The target is a head decoration protein from Lactobacillaceae, with this sequence: MIETFGGTTQVLGNVMNKVAFPVQLNDAGITADANGKKIIPAGTPVGGAVDALQDETAVLGKVDDETAQGILEHDVDVTSGQGNGTLIVWGFVNELRIKDVTISDAVKTALKGRVTFIKRNPM

The binder is a nanobody, numbered sequentially rather than by an antibody scheme, and begins as: QVKLEESGGGLVQAGGSLRLSCAASGRTFSIISMGWFRQTPGKERELVAAIHLSGGSTHYADSVKGRFTISRDNAKSTVYLQMNSLKPEDTAVYYCAALDLEEENIYWGPGTQVTVSS

This is the structural model for those sequences.
């Protein structure tokens, strides 16, 4: 299965080999763009008080620290205050495919052993 | 190709302990991380514990912190999950998983049943 939707850069190393879950996302820290849209970019680390793997009702938000639970696979529109996304919790993420987000060392430390960040030229 | 094989599952009374093992065989030299997932019928697999093999960094689900310990024996290409203070809620099929950097692939074991009776 190949992820080709959304028109965004694919952040997965191997599209078919990941563990990912549907997740709800809030708009905390997300600024509306010139068109009034609030978009959390693909590749953004997200987290929250409730572990999304343990509670399907969890609502996560953008983080840049050790509380990250995973990486968003696709852009998520949260203009209405909340949106549906896909959270990568196990697998490979290609940093060269992430255009709008820098992955901090704190996030890499939080996800070590679960999500591996690689740098591969996109093909 | 990498093959993962779990062992150590079984039936145990609440409060008891089990030790799961996962042996990796085949082309294991580029495996960078291993972990344990568990699944109950009708639910998604959940990550229980993970370990980065070269640095030894670990991660635990909140529901198992303080009760479960993941460890490794790199010479044997094996990881272990020591499960203490078991609760009926820990009943699940436990799957071993491995991340292979060169293939960018996830290998899974066939799973081992853990049943905790009240």
């Amino acid at each position: 299965m190949i992820e080709t939707f959304g028109g965004t850069t694919q952040v997965l190393g191997n599209v078919m080999n990941k563990v990912a879950f549907p997740v709800q996302l809030n708009d905390a820290g997300i600024t509306a763009d010139a068109n009034g849209k609030k978009i959390i970019p693909a590749g953004t680390p997200v987290g929250g008080a409730v572990d999304a793997l343990q509670d399907e009702t969890a609502v996560l938000g953008k983080v840049d620290d050790e509380t990250a639970q995973g990486i968003l696979e696709h852009d998520v529109d949260v203009t209405s205050g909340q949106g549906n996304g896909t959270l990568i919790v196990w697998g490979f993420v290609n940093e060269l495919r992430i255009k709008d987000v820098t992955i901090s060392d704190a996030v890499k430390t939080a996800l070590k052993g679960r999500v591996t960040f690689i740098k591969r030229n996109p093909m | 190709q990498v093959k993962l094989e779990e062992s150590g599952g079984g039936l145990v009374q609440a409060g008891g302990s089990l030790r799961l093992s996962c042996a990796a065989s085949g082309r294991t030299f580029s495996i960078i991380s291993m972990g344990w997932f568990r699944q109950t019928p009708g639910k998604e697999r959940e990550l229980v514990a993970a370990i980065h093999l070269s640095g030894g960094s670990t991660h635990y689900a909140d529901s198992v912190k303080g009760r479960f310990t993941i460890s490794r024996d790199n010479a044997k290409s094996t990881v272990y999950l020591q499960m203490n203070s078991l609760k009926p809620e820990d009943t699940a099929v436990y799957y071993c998983a491995a991340l292979d950097l060169e293939e960018e692939n996830i290998y899974w074991g066939p799973g081992t049943q853990v049943t905790v009776s009240s």

The site centers on target strands carrying Val19, Trp90, Phe92, Thr116 and Ile118, bordered by loops bearing Asn17 and the basic Lys112, Arg114 and Arg120. All structures and binding outcomes here are computer predictions, not measurements.

Introducing M34Y and N105Y into the binder lowers its predicted affinity. Position 34 in CDR1 only grazes the target's Trp90 with either side chain. In CDR3, Asn105 hydrogen-bonds to the target's Asn17, whereas tyrosine merely brushes Asn17 and Phe92. The lost bond is a plausible cause, though the mutations are not tested separately.

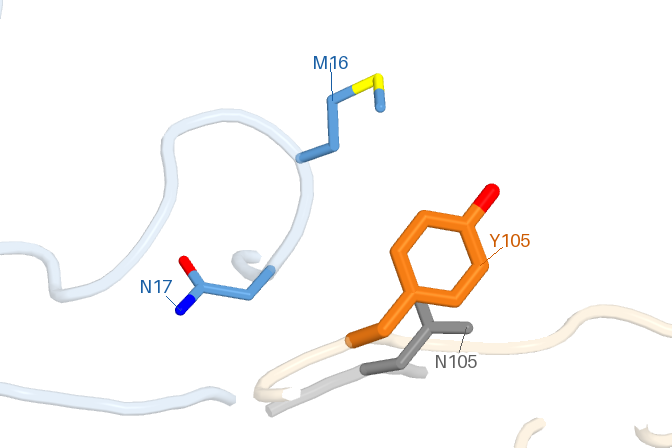
N105Y near target Met16 and Asn17, with the old side chain gray, the new one orange and target residues blue. Each close-up shows one of several predicted models, with close polar atoms joined by dashes; the description keeps to bonds found in a majority of the models.

H52L with H59Q makes predicted binding much weaker than in the starting design. These CDR2 histidines lie against a target loop, His52 at Lys112 and Gly113, and His59 at Arg114. The candidate has no reliable bound arrangement, suggesting that one or both rings help seat CDR2.

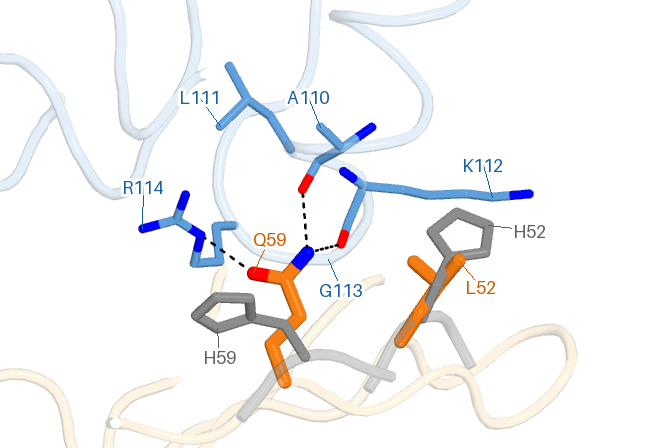
H52L and H59Q beside target Lys112, Gly113 and Arg114.

Relative to the starting design, L99W is expected to make a far poorer binder. Leu99 in CDR3 rests on the target's aromatic Trp90 and Phe92. With tryptophan, the model cannot place the binder confidently, perhaps because the rigid double ring does not fit there.

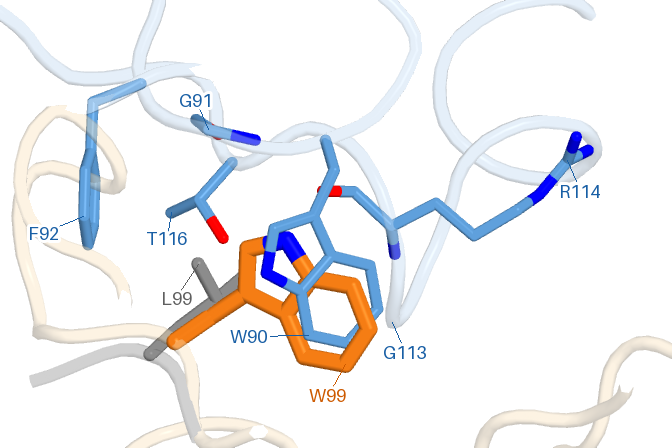
L99W overlaid on the earlier pose, near target Trp90 and Phe92.

For I106V, the model expects binding to fall sharply. Ile106 in CDR3 contacts the target's Asn17, Lys18 and Trp90. Valine is just one carbon smaller, yet the pose becomes uncertain. It may give up packing while offering nothing in exchange.

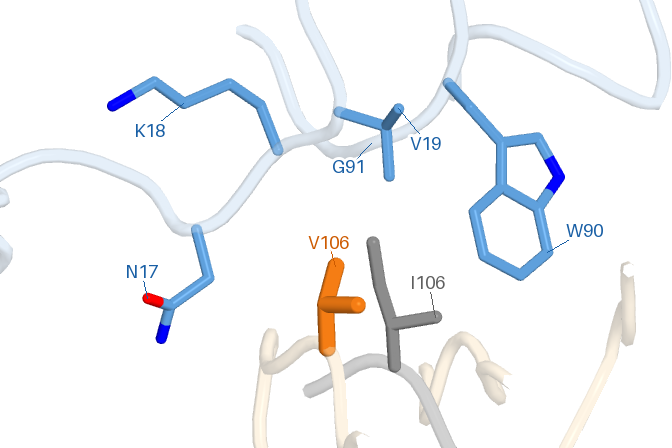
I106V among target Asn17, Lys18 and Trp90.

I106S, compared with the starting design, is predicted to enhance affinity. Serine trades isoleucine's packing for a hydrogen bond to the target's Trp90. The binder's Ile32 also gains contact with target Phe92, while its Leu47 and Ala50 lose contact with Trp90. Since valine also shrinks this position, the hydroxyl seems a better explanation than size alone. This candidate becomes the best design so far.

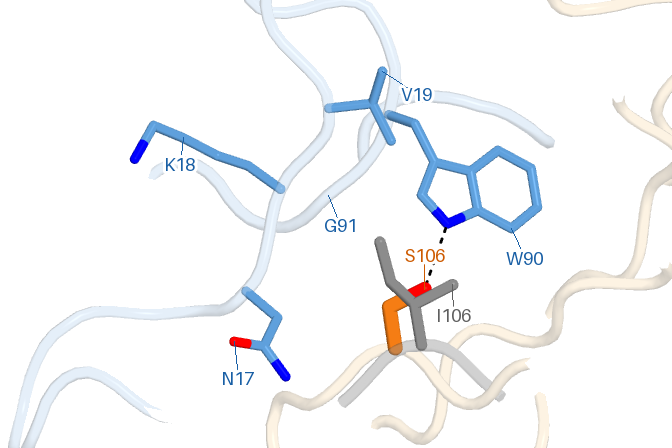
I106S among target Asn17, Val19 and Trp90.

Adding L99F and E104S is predicted to be strongly unfavorable. Glu104 in CDR3 lies against the target's Ile118 and forms a salt bridge with Arg120, which neutral serine cannot reproduce. Phenylalanine meanwhile brings extra bulk toward target Trp90 and Phe92. Either change could explain why no dependable complex emerges.

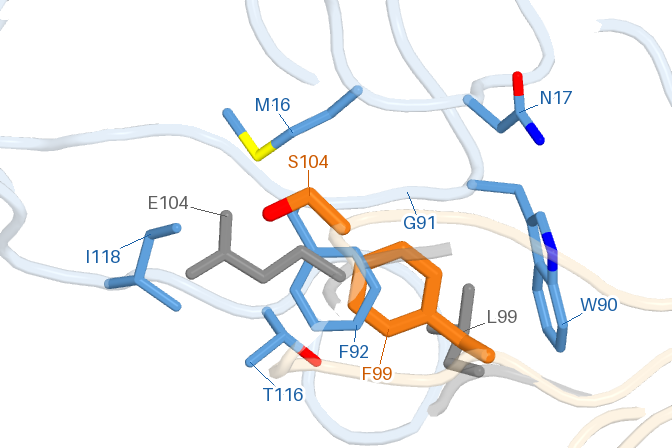
L99F and E104S overlaid on the earlier pose, near target Trp90, Phe92 and Ile118.

Introducing H59W and N105L into the Ser106 design raises its computed affinity. Trp59 loses histidine's hydrogen bond to the target's Arg114 but stays against it and also reaches Leu53. Leu105 likewise touches target Asn17 without the former hydrogen bond, and the binder's Leu47 regains target Trp90. Added nonpolar contact may outweigh the lost bonds. Both mutations are kept.

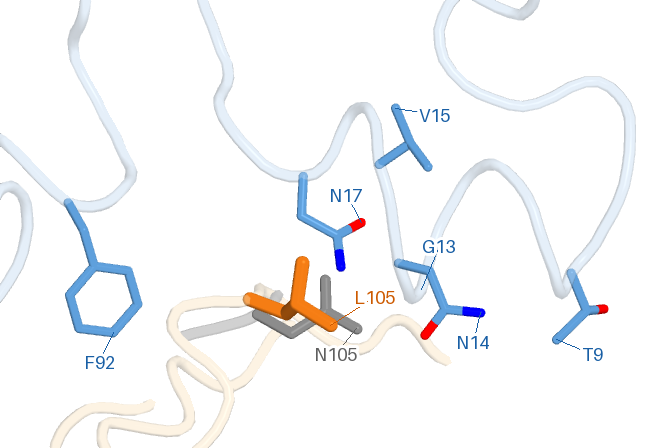
N105L near target Asn14, Val15 and Asn17.

Together, H52R, W59H, L105Y and S106I make modelled binding much weaker. Two are reversions, removing the side chains that reach the target's Leu53 and hydrogen-bond to Trp90. Arg52 would also put positive charge near target Lys112. Without a settled pose, the loss cannot be traced to any one change.

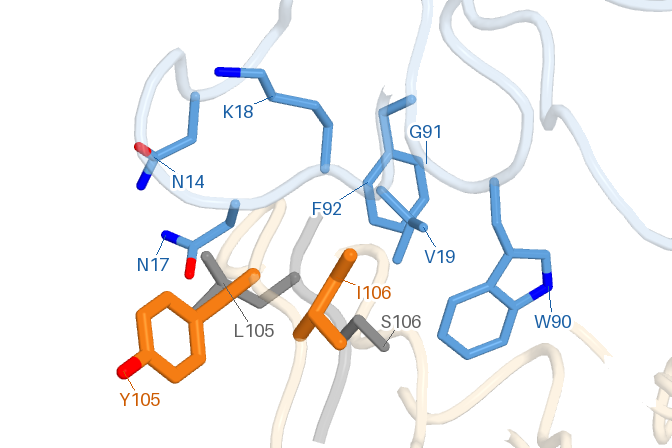
S106I and L105Y near target Asn17, Trp90 and Phe92.

Relative to the best design so far, W59I, L99Y, E104D and S106L give a far poorer predicted binder. Leu106 lacks the hydroxyl that engages the target's Trp90, Tyr99 may crowd the same region, and the smaller Ile59 and Asp104 may fall short of target Leu53 and Arg120. These remain conjectures, because the binder's placement is unresolved.

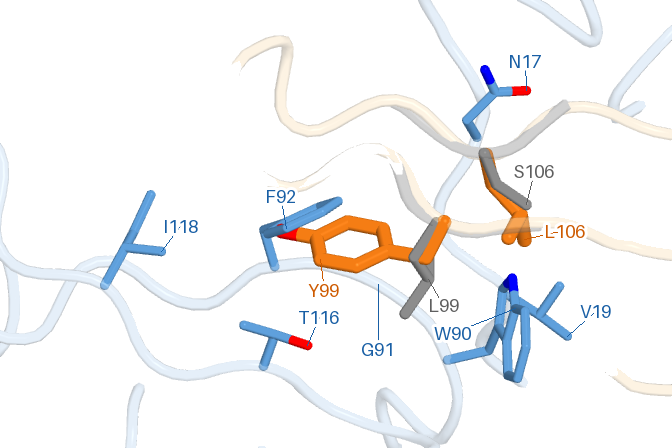
L99Y and S106L overlaid on the earlier pose, near target Asn17, Trp90 and Phe92.

For I32N with S57A, the model expects binding to fall steeply. Ile32 in CDR1 covers the target's Phe92 and Thr116, while asparagine offers only a hydrogen bond to Thr116. Ala57 in CDR2 still meets target Lys112, but the binder's Ser33 loses its hydrogen bond to the backbone of target Gly113. The new bond apparently does not repay these losses.

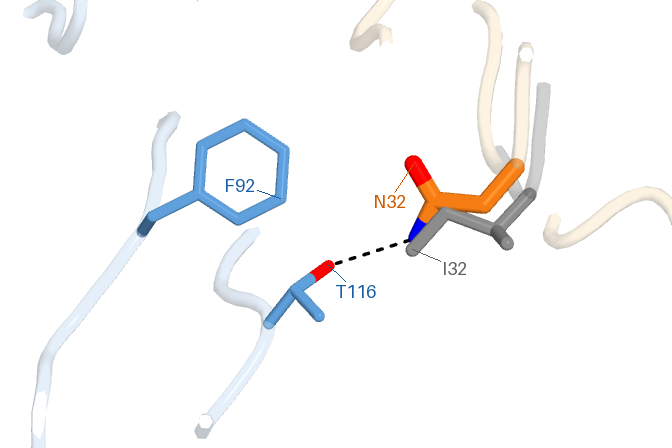
I32N beside target Phe92 and Thr116.

The combination of S33H, W59D, L99H and S106Y is predicted to reduce affinity greatly against the best design so far. Rings replace the small serines that hydrogen-bond to the target's Gly113 and Trp90, and polar groups replace the hydrophobic Trp59 and Leu99. No convincing pose results, possibly through both crowding and lost packing.

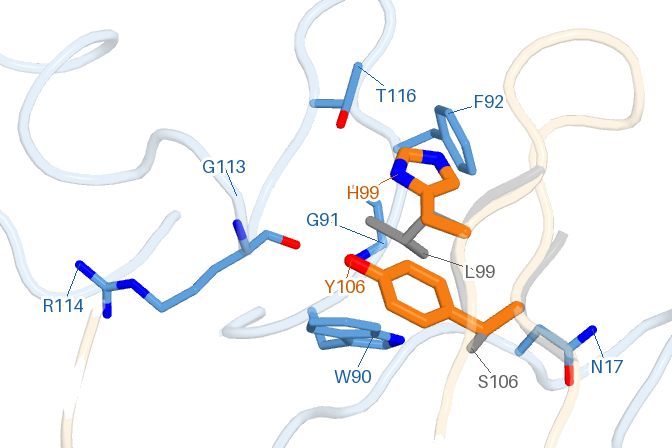
S106Y and L99H overlaid on the earlier pose, near target Asn17, Trp90 and Phe92.

Combining I32N, G55D, S57A and L101I is predicted to be favorable. Where Gly55 in CDR2 has no stable contact, aspartate forms a salt bridge with the target's Lys112. In CDR3, Leu101 touches only target Phe92, while isoleucine also reaches Thr116 and Ile118. Asn32 and Ala57 make the same contacts as when tried as a pair, and the binder's Ser33 again loses its hydrogen bond. The reversal therefore comes from adding G55D, L101I or both; Ile101 may take over the packing that Ile32 gives up. All four are carried forward.

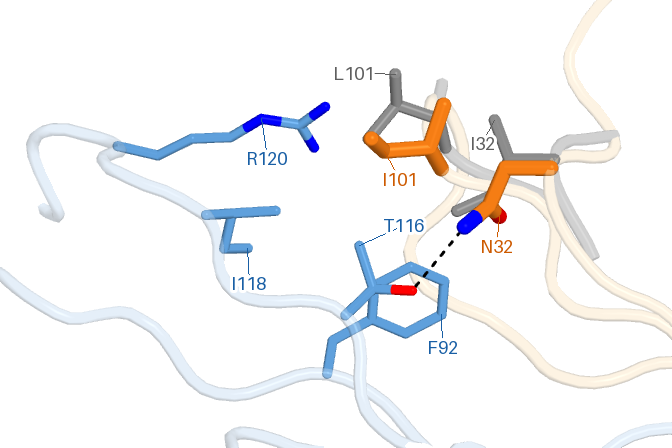
L101I and I32N near target Phe92, Thr116 and Ile118.

Introducing D55Y, L99T, I101W and Y107H greatly lowers predicted affinity. Tyr55 cannot form the salt bridge to the target's Lys112, Thr99 and Trp101 reshape the surface facing target Phe92, and His107 replaces a tyrosine resting on target Val15. The model finds no trustworthy pose, leaving their separate effects unknown.

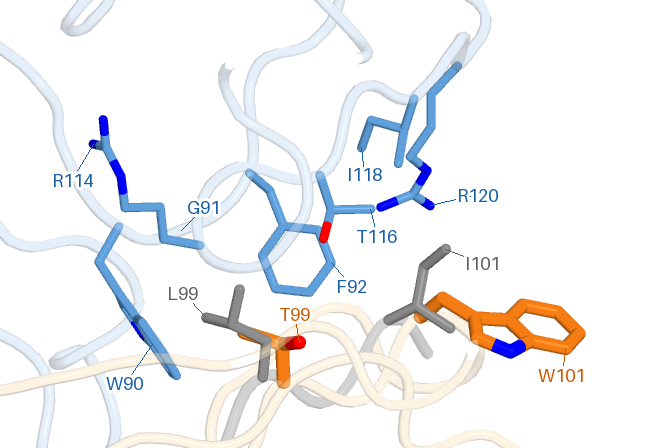
L99T and I101W near target Trp90, Phe92 and Ile118.

S33A with G35I makes expected binding far weaker. In CDR1, Ser33 sits against the target's Gly113, and Gly35 just skims Trp90. The candidate's orientation is uncertain, and one possibility is that there is no room for a branched side chain in glycine's place.

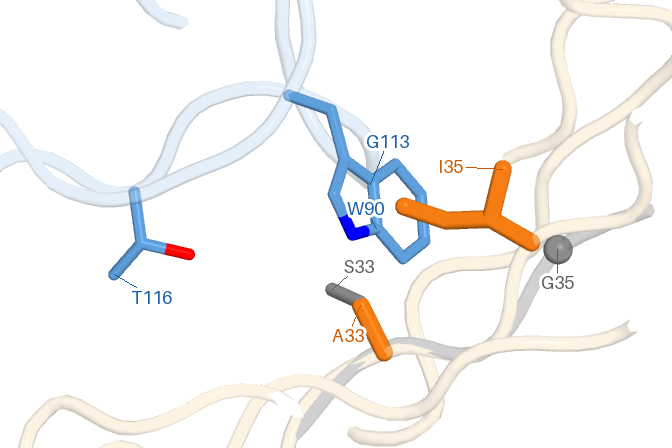
S33A and G35I overlaid on the earlier pose, near target Trp90, Gly113 and Thr116.

Relative to the best design so far, N32L is predicted to make a much poorer binder. Leucine touches the target's Thr116 but loses asparagine's hydrogen bond, and the binder's Ile101 loses its own contact with Thr116. Hydrophobic isoleucine serves at position 32 in earlier designs, so the preference here probably depends on neighbors: leucine may compete with Ile101 for the same surface.

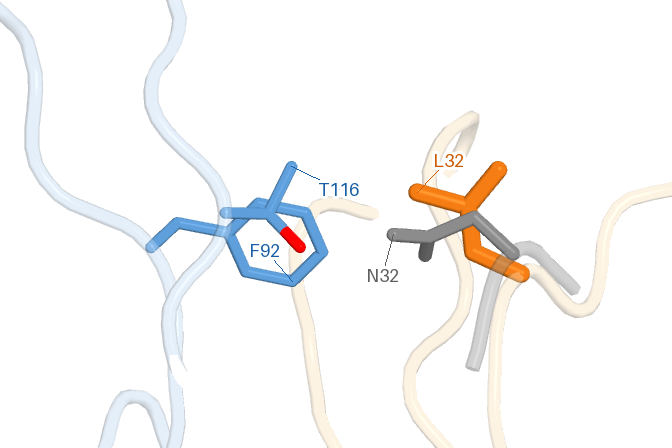
N32L beside target Phe92 and Thr116.

For W59Y with D100I, the model expects binding to fall. Tyr59 still lies against the target's Arg114, position 100 in CDR3 hardly reaches target Phe92 either way, and the binder's Ser33 even recovers its hydrogen bond to target Gly113. The contacts do not explain this decline.

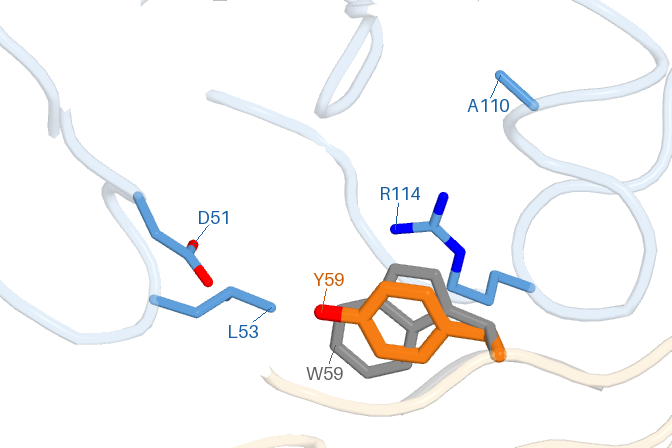
W59Y near target Leu53 and Arg114.

The best design overall carries I32N, G55D, S57A, H59W, L101I, N105L and I106S. It has a confidently modelled interface and is predicted to bind far better than the starting design.

Its sequence is: QVKLEESGGGLVQAGGSLRLSCAASGRTFSINSMGWFRQTPGKERELVAAIHLSDGATWYADSVKGRFTISRDNAKSTVYLQMNSLKPEDTAVYYCAALDIEEELSYWGPGTQVTVSS

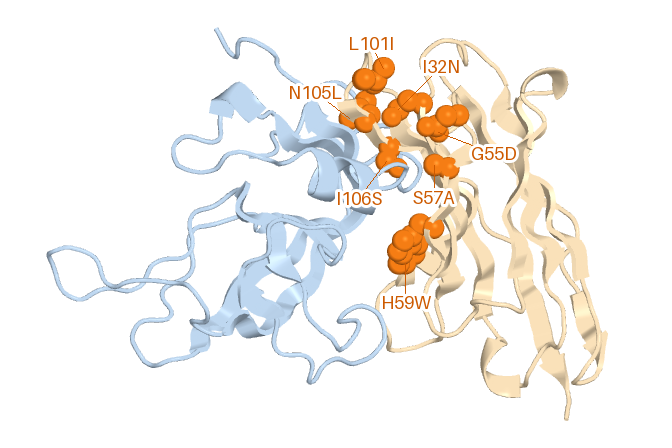
The final complex, with the target pale blue, the binder pale orange and side chains that differ from the start as orange spheres.

Against this target, the predictions favor medium-sized aliphatic side chains at binder positions 99 and 101, covering the target's Trp90, Phe92 and Ile118. Beside them they favor compact hydrogen-bonding residues: Ser106 for target Trp90 and, alongside Ile101 and Asp55, Asn32 for target Thr116. At the basic rim, the binder's Asp55 and Glu104 pair with target Lys112 and Arg120, while the rings of its His52 and Trp59 lie against Lys112 and Arg114. Its Leu105 adds nonpolar contact with target Val15 and Asn17.

Single mutations argue against tryptophan at binder position 99, valine at 106, and leucine at 32 when Ile101 is present. Combined mutations suggest, less directly, avoiding other replacements of Leu99, bulk at 35 or 106, and loss of either acidic side chain.